# Fitting a nanobody to the protein component of ribonuclease P

A phenylalanine sits among aspartates on a helix of our target, offering a greasy ring in charged surroundings. The target is the ribonuclease P protein component from a Gammaproteobacteria bacterium, and the site also takes in leucines on its strands and basic residues in its loops.

The target sequence: MAFEASAIAIQKQLNQSFPLSHRLAHSYEFDAVFDNNEARISSASLLLLAKQNTRGFNRLGMIVSKKSIPGSVQRSKVKRRIRETFRKIAPEHELGWDIVVLTRPKLNAEVDLTGHLQNSFTSLAEKLR

The starting nanobody: QVQLQESGGGLVQAGGSLRLSCAASGRIDDIFFAGWFRQAPGKEREFVAAILWDAFFTKYVDSVKGRFTISRDNSKNTVYLEMNSLKPEDTAVYYCGAPDIDNVRMSSPEGMAYWGQGTQVTVSS

The predicted pose of the binder on its target:
């Protein structure tokens, strides 16, 4: 039972889509995080801001800098990497977090963006526990 | 260090238009946000508009929505405030502000680490 439940939970997390309801799309949603964030992770290439919500699941907003990543194809790849890393975070069934991820101007298509993202999200998750 | 310099203020009649500019220089690589604030005589400095430097997201105080437009020219590191349908109530010194990267607040004067000297806008009736 415990082994199957754990495997099922992991499979559910891996199979979770990134639905529209899990996205910050409107300016007022970003404004709330910018003005009222409760946790921040800052590095040379990324800034993560988090504000608690009452939805019971995490939401993601992305701001990918054109200054550091001028090509639209490259920006789409960066956004996909961010979504993939975010999607691996376990949903909060009682409370969740609105998370804004910003690429800073010095990102410049870093060699190990996936590693930078994993480190930043891990650090954020530890602050939010 | 970041330096901000406003320009474009002046005297205009009600219903008129002005365009303010905020030029940024210095260590601007850490600036991803710029905002316009204003201070009328005898009042506190208040938020007017803000923009992320990639121009994806803008915010306005309700009293200027539909009349003011904030924009950015990435090639010039300059943020603009186009002010249309000006009213006497818009009379103020207008300031450009920017936060430090470690203290991100869009609409709070207390969150700004850098300010320009201000530019006077006077709207006569």
């Amino acid at each position: 039972m415990a082994f199957e439940a754990s495997a099922i939970a992991i499979q559910k997390q891996l199979n979770q889509s990134f639905p529209l309801s899990h996205r910050l799309a409107h300016s007022y949603e970003f404004d709330a995080v910018f003005d009222n964030n409760e946790a921040r992770i800052s590095s040379a290439s990324l800034l993560l801001l988090a504000k608690q919500n009452t939805r019971g699941f995490n939401r993601l907003g992305m701001i990918v800098s054109k200054k550091s990543i001028p090509g639209s194809v490259q920006r789409s790849k960066v956004k996909r990497r961010i979504r993939e890393t975010f999607r691996k975070i376990a949903p909060e069934h009682e409370l969740g977090w609105d998370i804004v991820v910003l690429t800073r101007p010095k990102l410049n298509a870093e060699v190990d963006l996936t590693g930078h993202l994993q480190n930043s999200f891990t650090s954020l998750a530890e602050k939010l526990r | 260090q970041v330096q901000l310099q406003e320009s474009g203020g002046g005297l205009v009649q009600a219903g008129g238009s002005l365009r303010l500019s905020c030029a940024a220089s210095g260590r601007i690589d850490d600036i991803f946000f710029a905002g316009w604030f204003r201070q009328a005589p005898g009042k506190e400095r208040e938020f007017v508009a803000a923009i992320l430097w990639d121009a994806f997201f803008t915010k306005y105080v309700d009293s200027v929505k539909g009349r003011f437009t904030i924009s950015r020219d990435n090639s010039k590191n300059t943020v603009y405030l186009e002010m249309n349908s000006l009213k006497p109530e818009d009379t103020a010194v207008y300031y450009c502000g920017a936060p430090d990267i470690d203290n991100v607040r869009m609409s709070s004067p207390e969150g700004m680490a850098y300010w320009g000297q201000g530019t006077q806008v006077t709207v006569s009736s």

Every structure and shift in binding here is a computer prediction, with nothing measured. Residues are numbered sequentially along each chain, without an antibody numbering scheme.

At the outset, the nanobody's CDR1 loop forms salt bridges with target Lys67 and Arg104, while CDR2 and CDR3 both reach the helix bearing target Phe34 and Asp35. All changes are to the binder, and each variant is compared with the parent sequence, the best design up to that point.

## 1. Asp54Tyr + Ile101Ala

Asp54Tyr + Ile101Ala is expected to be a stronger binder and becomes the parent sequence. In CDR2, Asp54 lies against target Ser65, whereas the tyrosine reaches target Lys67 and Pro105, whose hydrocarbon portions can suit a ring. In CDR3, alanine gives up Ile101's contact with target Arg104, but binder Asp102 gains a salt bridge to that arginine and a hydrogen bond to target Ser42. Either change could be responsible.

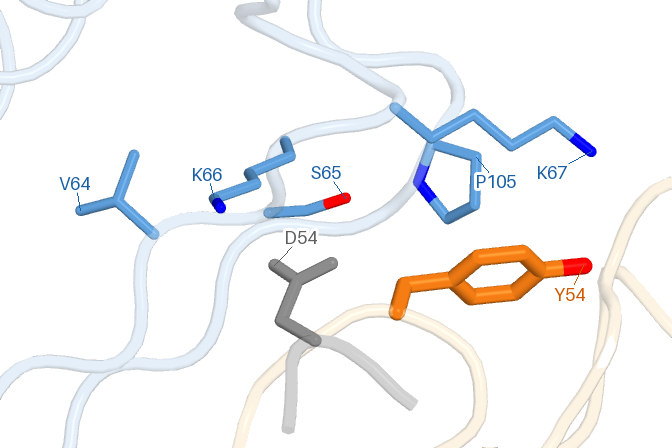
Asp54Tyr near target Ser65, Lys67 and Pro105, with the old side chain gray, the new one orange and target residues blue. Dashes in these pictures mark polar contacts in a single prediction; only those that persist from model to model count as bonds in the text.

## 2. Phe32Gly + Tyr54Phe + Phe56Ile

Phe32Gly + Tyr54Phe + Phe56Ile gives what is predicted to be a far weaker binder, with no reliable placement on the target. The parent's Phe32, in CDR1, rests on target Leu47, Leu102 and Arg104, and glycine has no side chain to fill that space. CDR2 also loses Tyr54's hydroxyl and the Phe56 ring that meets target Lys66.

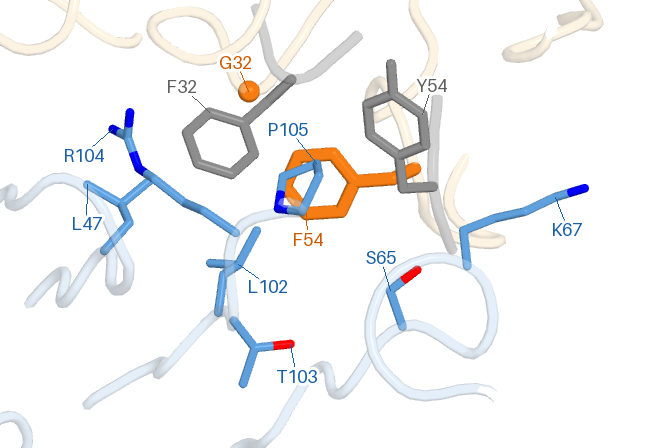
Tyr54Phe and Phe32Gly with target Leu47, Lys67, Leu102 and Pro105.

## 3. Phe32Gln + Arg105Ser

A much weaker binder is expected from Phe32Gln + Arg105Ser. Its binding geometry is uncertain, but polar glutamine may be a poor partner for the target's leucines. In CDR3, serine removes the long arginine that lies against target Asp35 and hydrogen-bonds to its backbone.

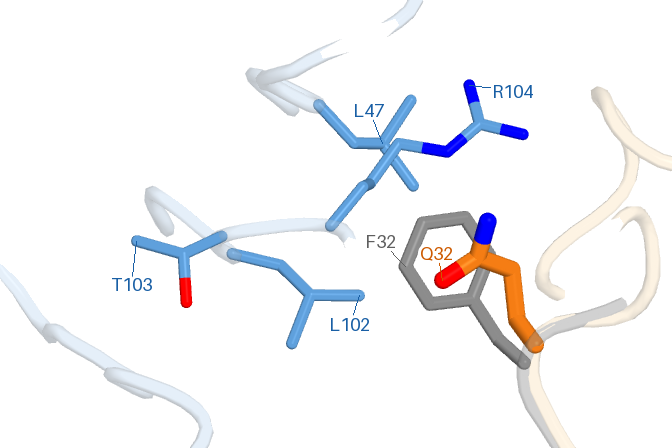
Phe32Gln beside target Leu47, Leu102 and Arg104.

## 4. Tyr54Gln + Val104Tyr + Arg105Ser

With Tyr54Gln + Val104Tyr + Arg105Ser, predicted binding falls sharply and no convincing complex emerges. Binder Val104, in CDR3, nestles against target Phe34 and Leu49, where tyrosine may be too bulky. Losing the binder's Tyr54 ring and Arg105 side chain could matter as much.

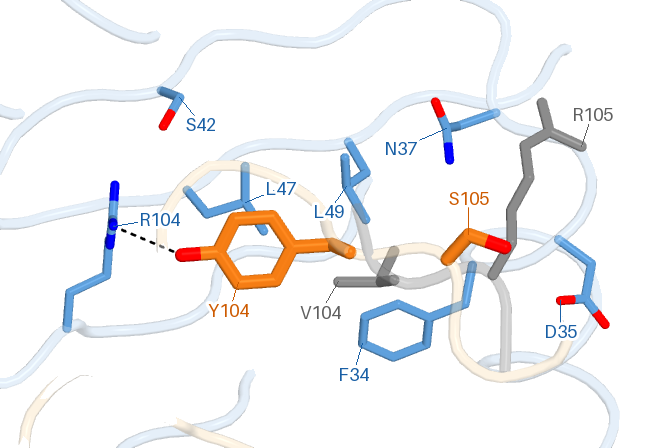
Val104Tyr and Arg105Ser near target Phe34, Asp35 and Leu49.

## 5. Phe32Ser + Lys59Arg + Asp102Gly

Phe32Ser + Lys59Arg + Asp102Gly is expected to bind far more weakly, and the model cannot place it with confidence. Arginine keeps the charge that CDR2's Lys59 pairs with target Asp35, though in a different shape. Serine removes hydrophobic bulk from CDR1, and glycine deletes the carboxylate that engages target Ser42 and Arg104.

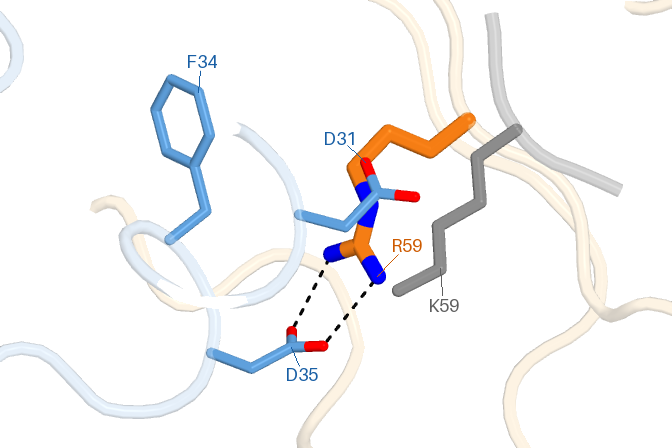
Lys59Arg beside target Asp31, Phe34 and Asp35.

## 6. Phe56Leu + Asp102Thr + Arg105Lys

The prediction for Phe56Leu + Asp102Thr + Arg105Lys is a weaker binder. Leucine loses touch with target Lys66. Threonine keeps the backbone hydrogen bond to target Arg40 but drops the links to target Ser42 and Arg104, while lysine stays against target Asp35 without bonding to its backbone. New packing by binder Leu52 apparently cannot make up the difference.

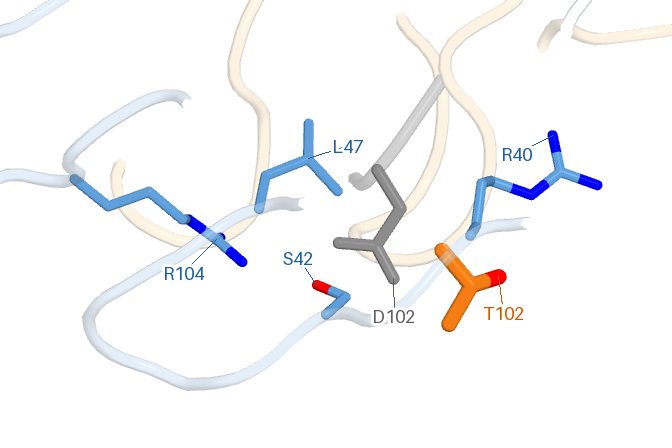
Asp102Thr with target Arg40, Ser42 and Arg104.

## 7. Asp30Lys + Phe32Leu + Val104Arg

Asp30Lys + Phe32Leu + Val104Arg is modelled as a much weaker binder, with no dependable pose. Leucine keeps position 32 hydrophobic, but arginine brings a charge to the spot beside target Phe34 and Leu49. The new CDR1 lysine might also be repelled by target Arg104, which the original aspartate grazes.

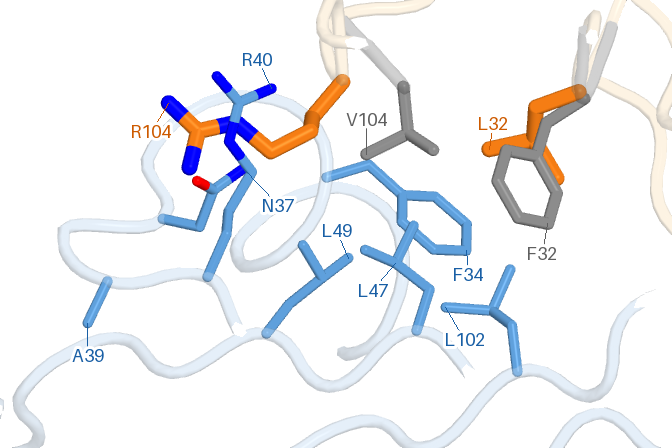
Val104Arg and Phe32Leu, laid onto the parent's pose, near target Phe34, Leu47, Leu49 and Leu102.

## 8. Phe57Ser + Asn103Phe

Expected binding drops steeply with Phe57Ser + Asn103Phe, and the complex is left unresolved. In CDR2, Phe57 spreads across target Ser27, Phe30, Asp31 and Phe34, a stretch of helix that serine is probably too small to cover. CDR3's Asn103 only brushes target Arg40, though a large ring there could cause trouble of its own.

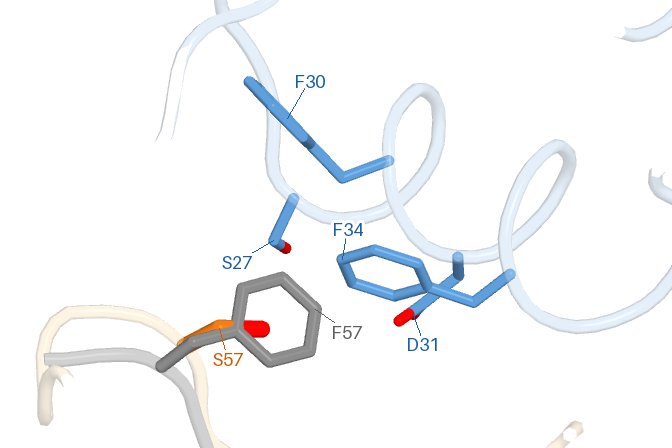
Phe57Ser, overlaid on the parent's pose, with target Ser27, Phe30, Asp31 and Phe34.

## 9. Phe32Ile + Met106Ile

Phe32Ile + Met106Ile is expected to be a stronger binder, and both changes carry forward. In CDR3, Ile106 keeps methionine's contact with target Phe34 and adds packing and a backbone hydrogen bond to target Asp35. Binder Ile32 retains only target Arg104, while binder Leu52 picks up target Leu102. A closer fit to the helix may outweigh the losses, which include binder Asp102's salt bridge.

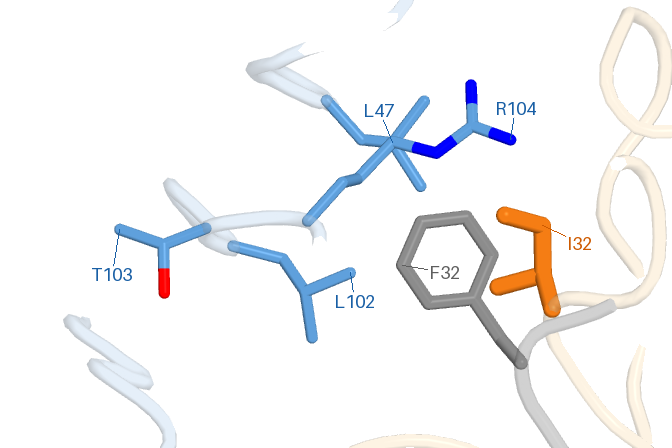
Phe32Ile beside target Leu47, Leu102 and Arg104.

## 10. Tyr54Ile + Phe56Tyr + Ile106Thr

For Tyr54Ile + Phe56Tyr + Ile106Thr, the model predicts a far weaker binder. Binder Ile54 still meets target Pro105 and adds a backbone hydrogen bond to target Ser65, while position 56 has no steady contact either way. Threonine trades packing against target Phe34 and Asp35 for another hydrogen bond to that aspartate, perhaps a poor exchange. CDR3 also loses its hydrogen bonds to target Asn37.

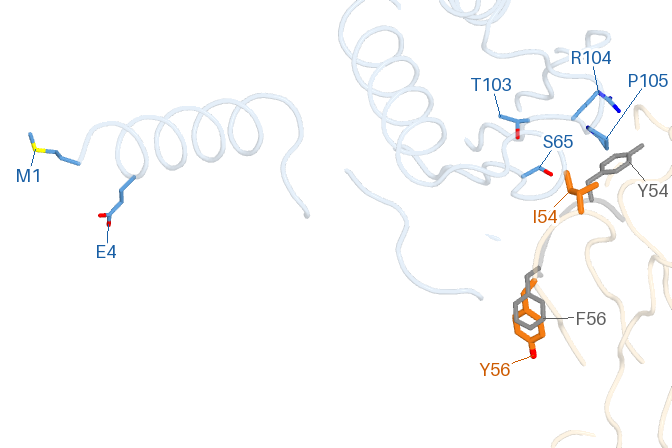
Tyr54Ile and Phe56Tyr with target Ser65, Arg104 and Pro105.

## 11. Ile32Thr + Phe57Thr

Ile32Thr + Phe57Thr is expected to be a much weaker binder. Position 32 shifts from target Arg104 to target Leu47 and Leu102. Where binder Phe57 presses against target Phe30, Asp31 and Phe34, threonine merely skims target Phe34 and Ile63, so the uncovered helix is a plausible cause.

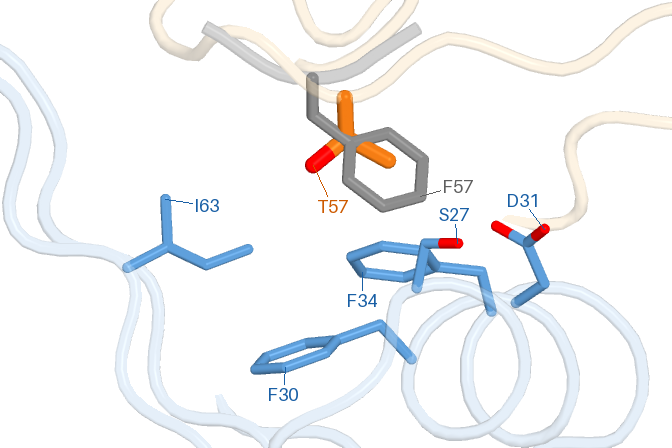
Phe57Thr near target Phe30, Asp31, Phe34 and Ile63.

## 12. Leu52Tyr + Asp102Glu + Ile106Tyr

Far weaker binding is predicted for Leu52Tyr + Asp102Glu + Ile106Tyr, which finds no trustworthy fit. Every change enlarges a side chain. CDR2's Leu52 is tucked against target Ile63 and Leu102, and binder Ile106 against target Phe34, so tyrosines may crowd both places. Glutamate keeps the negative charge near target Arg40.

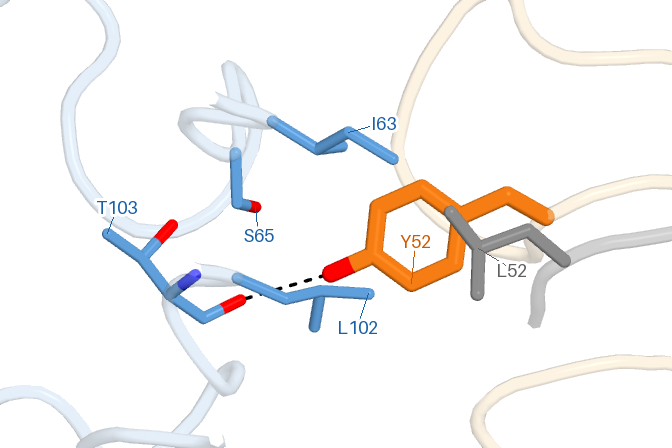
Leu52Tyr beside target Ile63, Ser65 and Leu102.

## 13. Tyr54Arg + Asn103Val + Ser108Leu

Tyr54Arg + Asn103Val + Ser108Leu brings a large drop in expected binding and leaves the pose in doubt. Arginine replaces the ring on target Pro105 with a positive charge in an already basic region. The CDR3 changes put hydrophobic groups where polar ones lightly touch target Arg40 and Asp35, which may add to the cost.

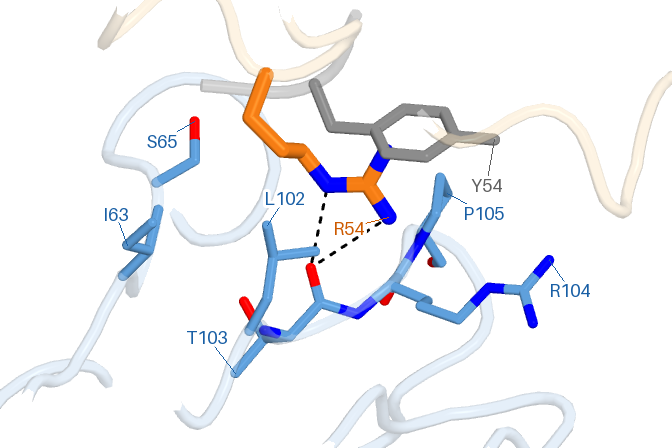
Tyr54Arg near target Ser65, Arg104 and Pro105.

## 14. Phe56Pro + Phe57His

A stronger binder is expected from Phe56Pro + Phe57His, making it the new parent sequence. Histidine keeps a flat ring against target Phe34, touches target Ser27 and hydrogen-bonds to target Asp31. A polar ring seems well matched to this partly greasy, partly acidic helix. Position 56 makes no lasting contact before or after, but proline could help by stiffening CDR2.

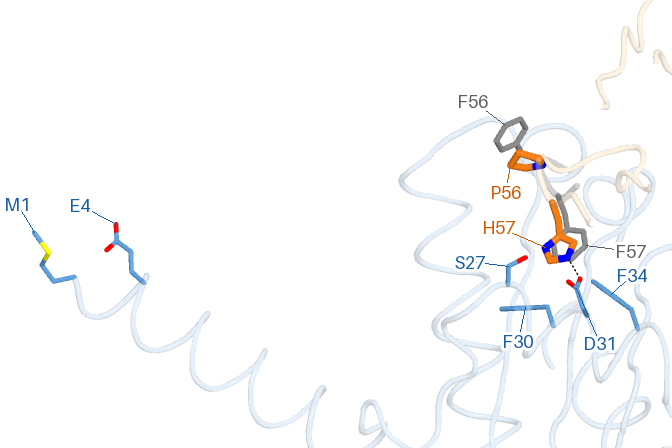
Phe57His and Phe56Pro with target Ser27, Phe30, Asp31 and Phe34.

## 15. His57Ala + Arg105Pro + Ile106His

His57Ala + Arg105Pro + Ile106His is predicted to be a far weaker binder and has no well-defined position on the target. Alanine removes the ring and its bond to target Asp31. Proline cannot donate arginine's hydrogen bonds to target Asp35 and Asn37, and histidine may fit target Phe34 less well than isoleucine does from this side.

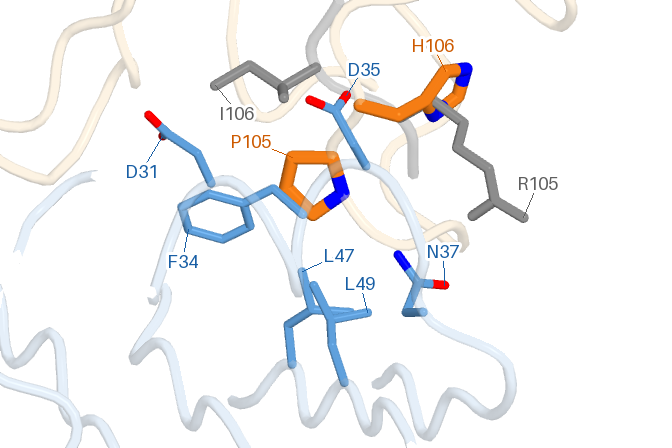
Ile106His and Arg105Pro, placed on the parent's pose, near target Phe34, Asp35 and Asn37.

## 16. His57Asn + Ala101Gln

With His57Asn + Ala101Gln, a much weaker binder is expected. Asparagine can form hydrogen bonds, yet here it only grazes target Phe30, suggesting that polarity alone cannot replace the ring. Glutamine, like the alanine before it, makes only glancing contact with target Ser42 and Arg104.

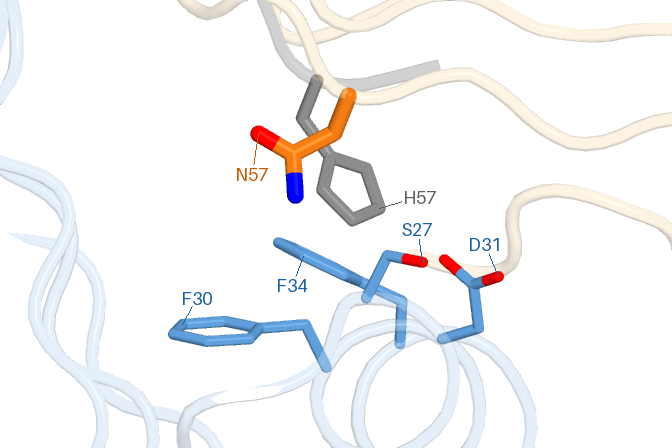
His57Asn beside target Ser27, Phe30, Asp31 and Phe34.

## 17. Phe33Tyr + Pro99Gly + Asp100Ile

Phe33Tyr + Pro99Gly + Asp100Ile is expected to be a stronger binder and takes over as the parent sequence. Neither position 33 in CDR1 nor 99 and 100 in CDR3 steadily touch the target, before or after, so their contacts do not explain the gain. Binder Ala101 acquires a backbone hydrogen bond to target Arg40 while some other contacts lapse, hinting that the loops settle differently.

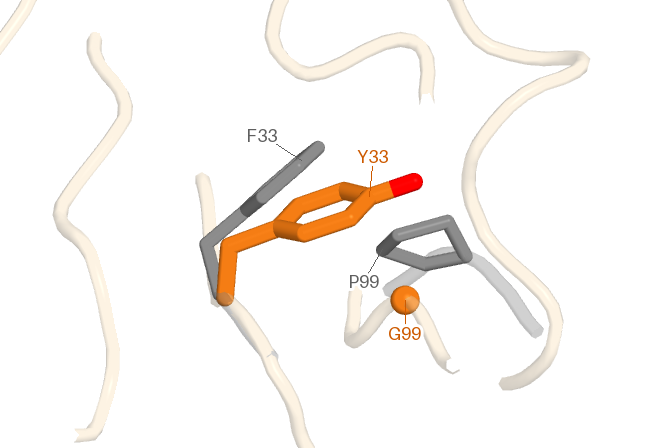
Phe33Tyr and Pro99Gly, with no target residue near enough to draw.

## 18. Val104Ile + Arg105Lys

Val104Ile + Arg105Lys leaves expected binding essentially unchanged, so the parent sequence stays. Isoleucine preserves valine's contacts with target Asn37 and Leu49 and also reaches target Leu47. Lysine gives up arginine's hydrogen bonds to target Asp35 and Asn37. The effects may cancel, or both may be small.

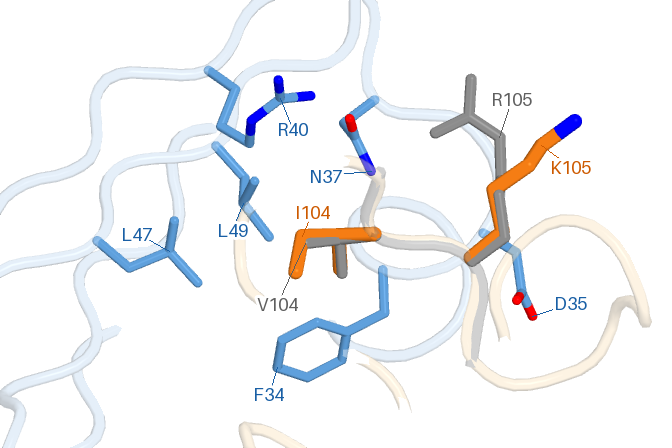
Val104Ile and Arg105Lys with target Asp35, Asn37, Leu47 and Leu49.

## What this target wants from a binder

The best design is variant 17, which also carries the changes from variants 1, 9 and 14. It is expected to be a far stronger binder than the starting nanobody, and its interface is modelled with confidence.

Its sequence: QVQLQESGGGLVQAGGSLRLSCAASGRIDDIIYAGWFRQAPGKEREFVAAILWYAPHTKYVDSVKGRFTISRDNSKNTVYLEMNSLKPEDTAVYYCGAGIADNVRISSPEGMAYWGQGTQVTVSS

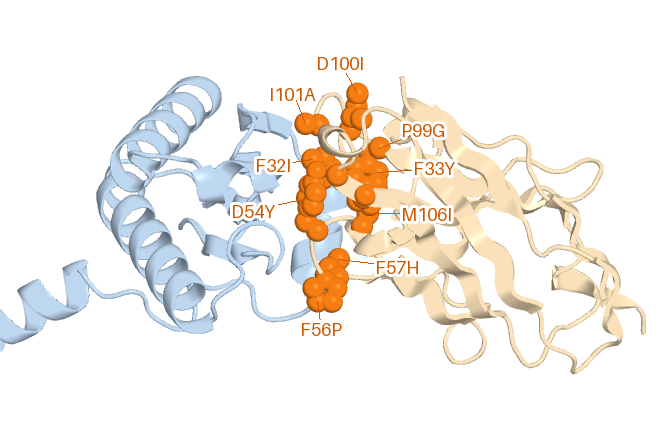
The final complex, with the target pale blue, the binder pale orange and side chains that differ from the start as orange spheres.

The predictions favor surrounding target Phe34 while satisfying its polar neighbors. That means a ring at binder position 57, with histidine also bonding to target Asp31, and aliphatic side chains at 52 and 106. Binder Lys59 supplies a salt bridge to target Asp35. CDR3 residues 101, 102 and 104 to 107 add hydrogen bonds, many through the backbone, along target Asp35, Asn37 and Arg40.

Away from the helix, they favor tyrosine at binder position 54 against target Lys67 and Pro105, valine or isoleucine at binder position 104 against target Leu49, and isoleucine or phenylalanine at binder position 32 beside target Arg104.

They disfavor small or ringless side chains at binder position 57, glycine or polar ones at 32, polar or aromatic ones at 106, tyrosine at 52 or 104, and arginine at 54 or 104. Because every variant combines changes, each of these preferences is an inference from the overall pattern.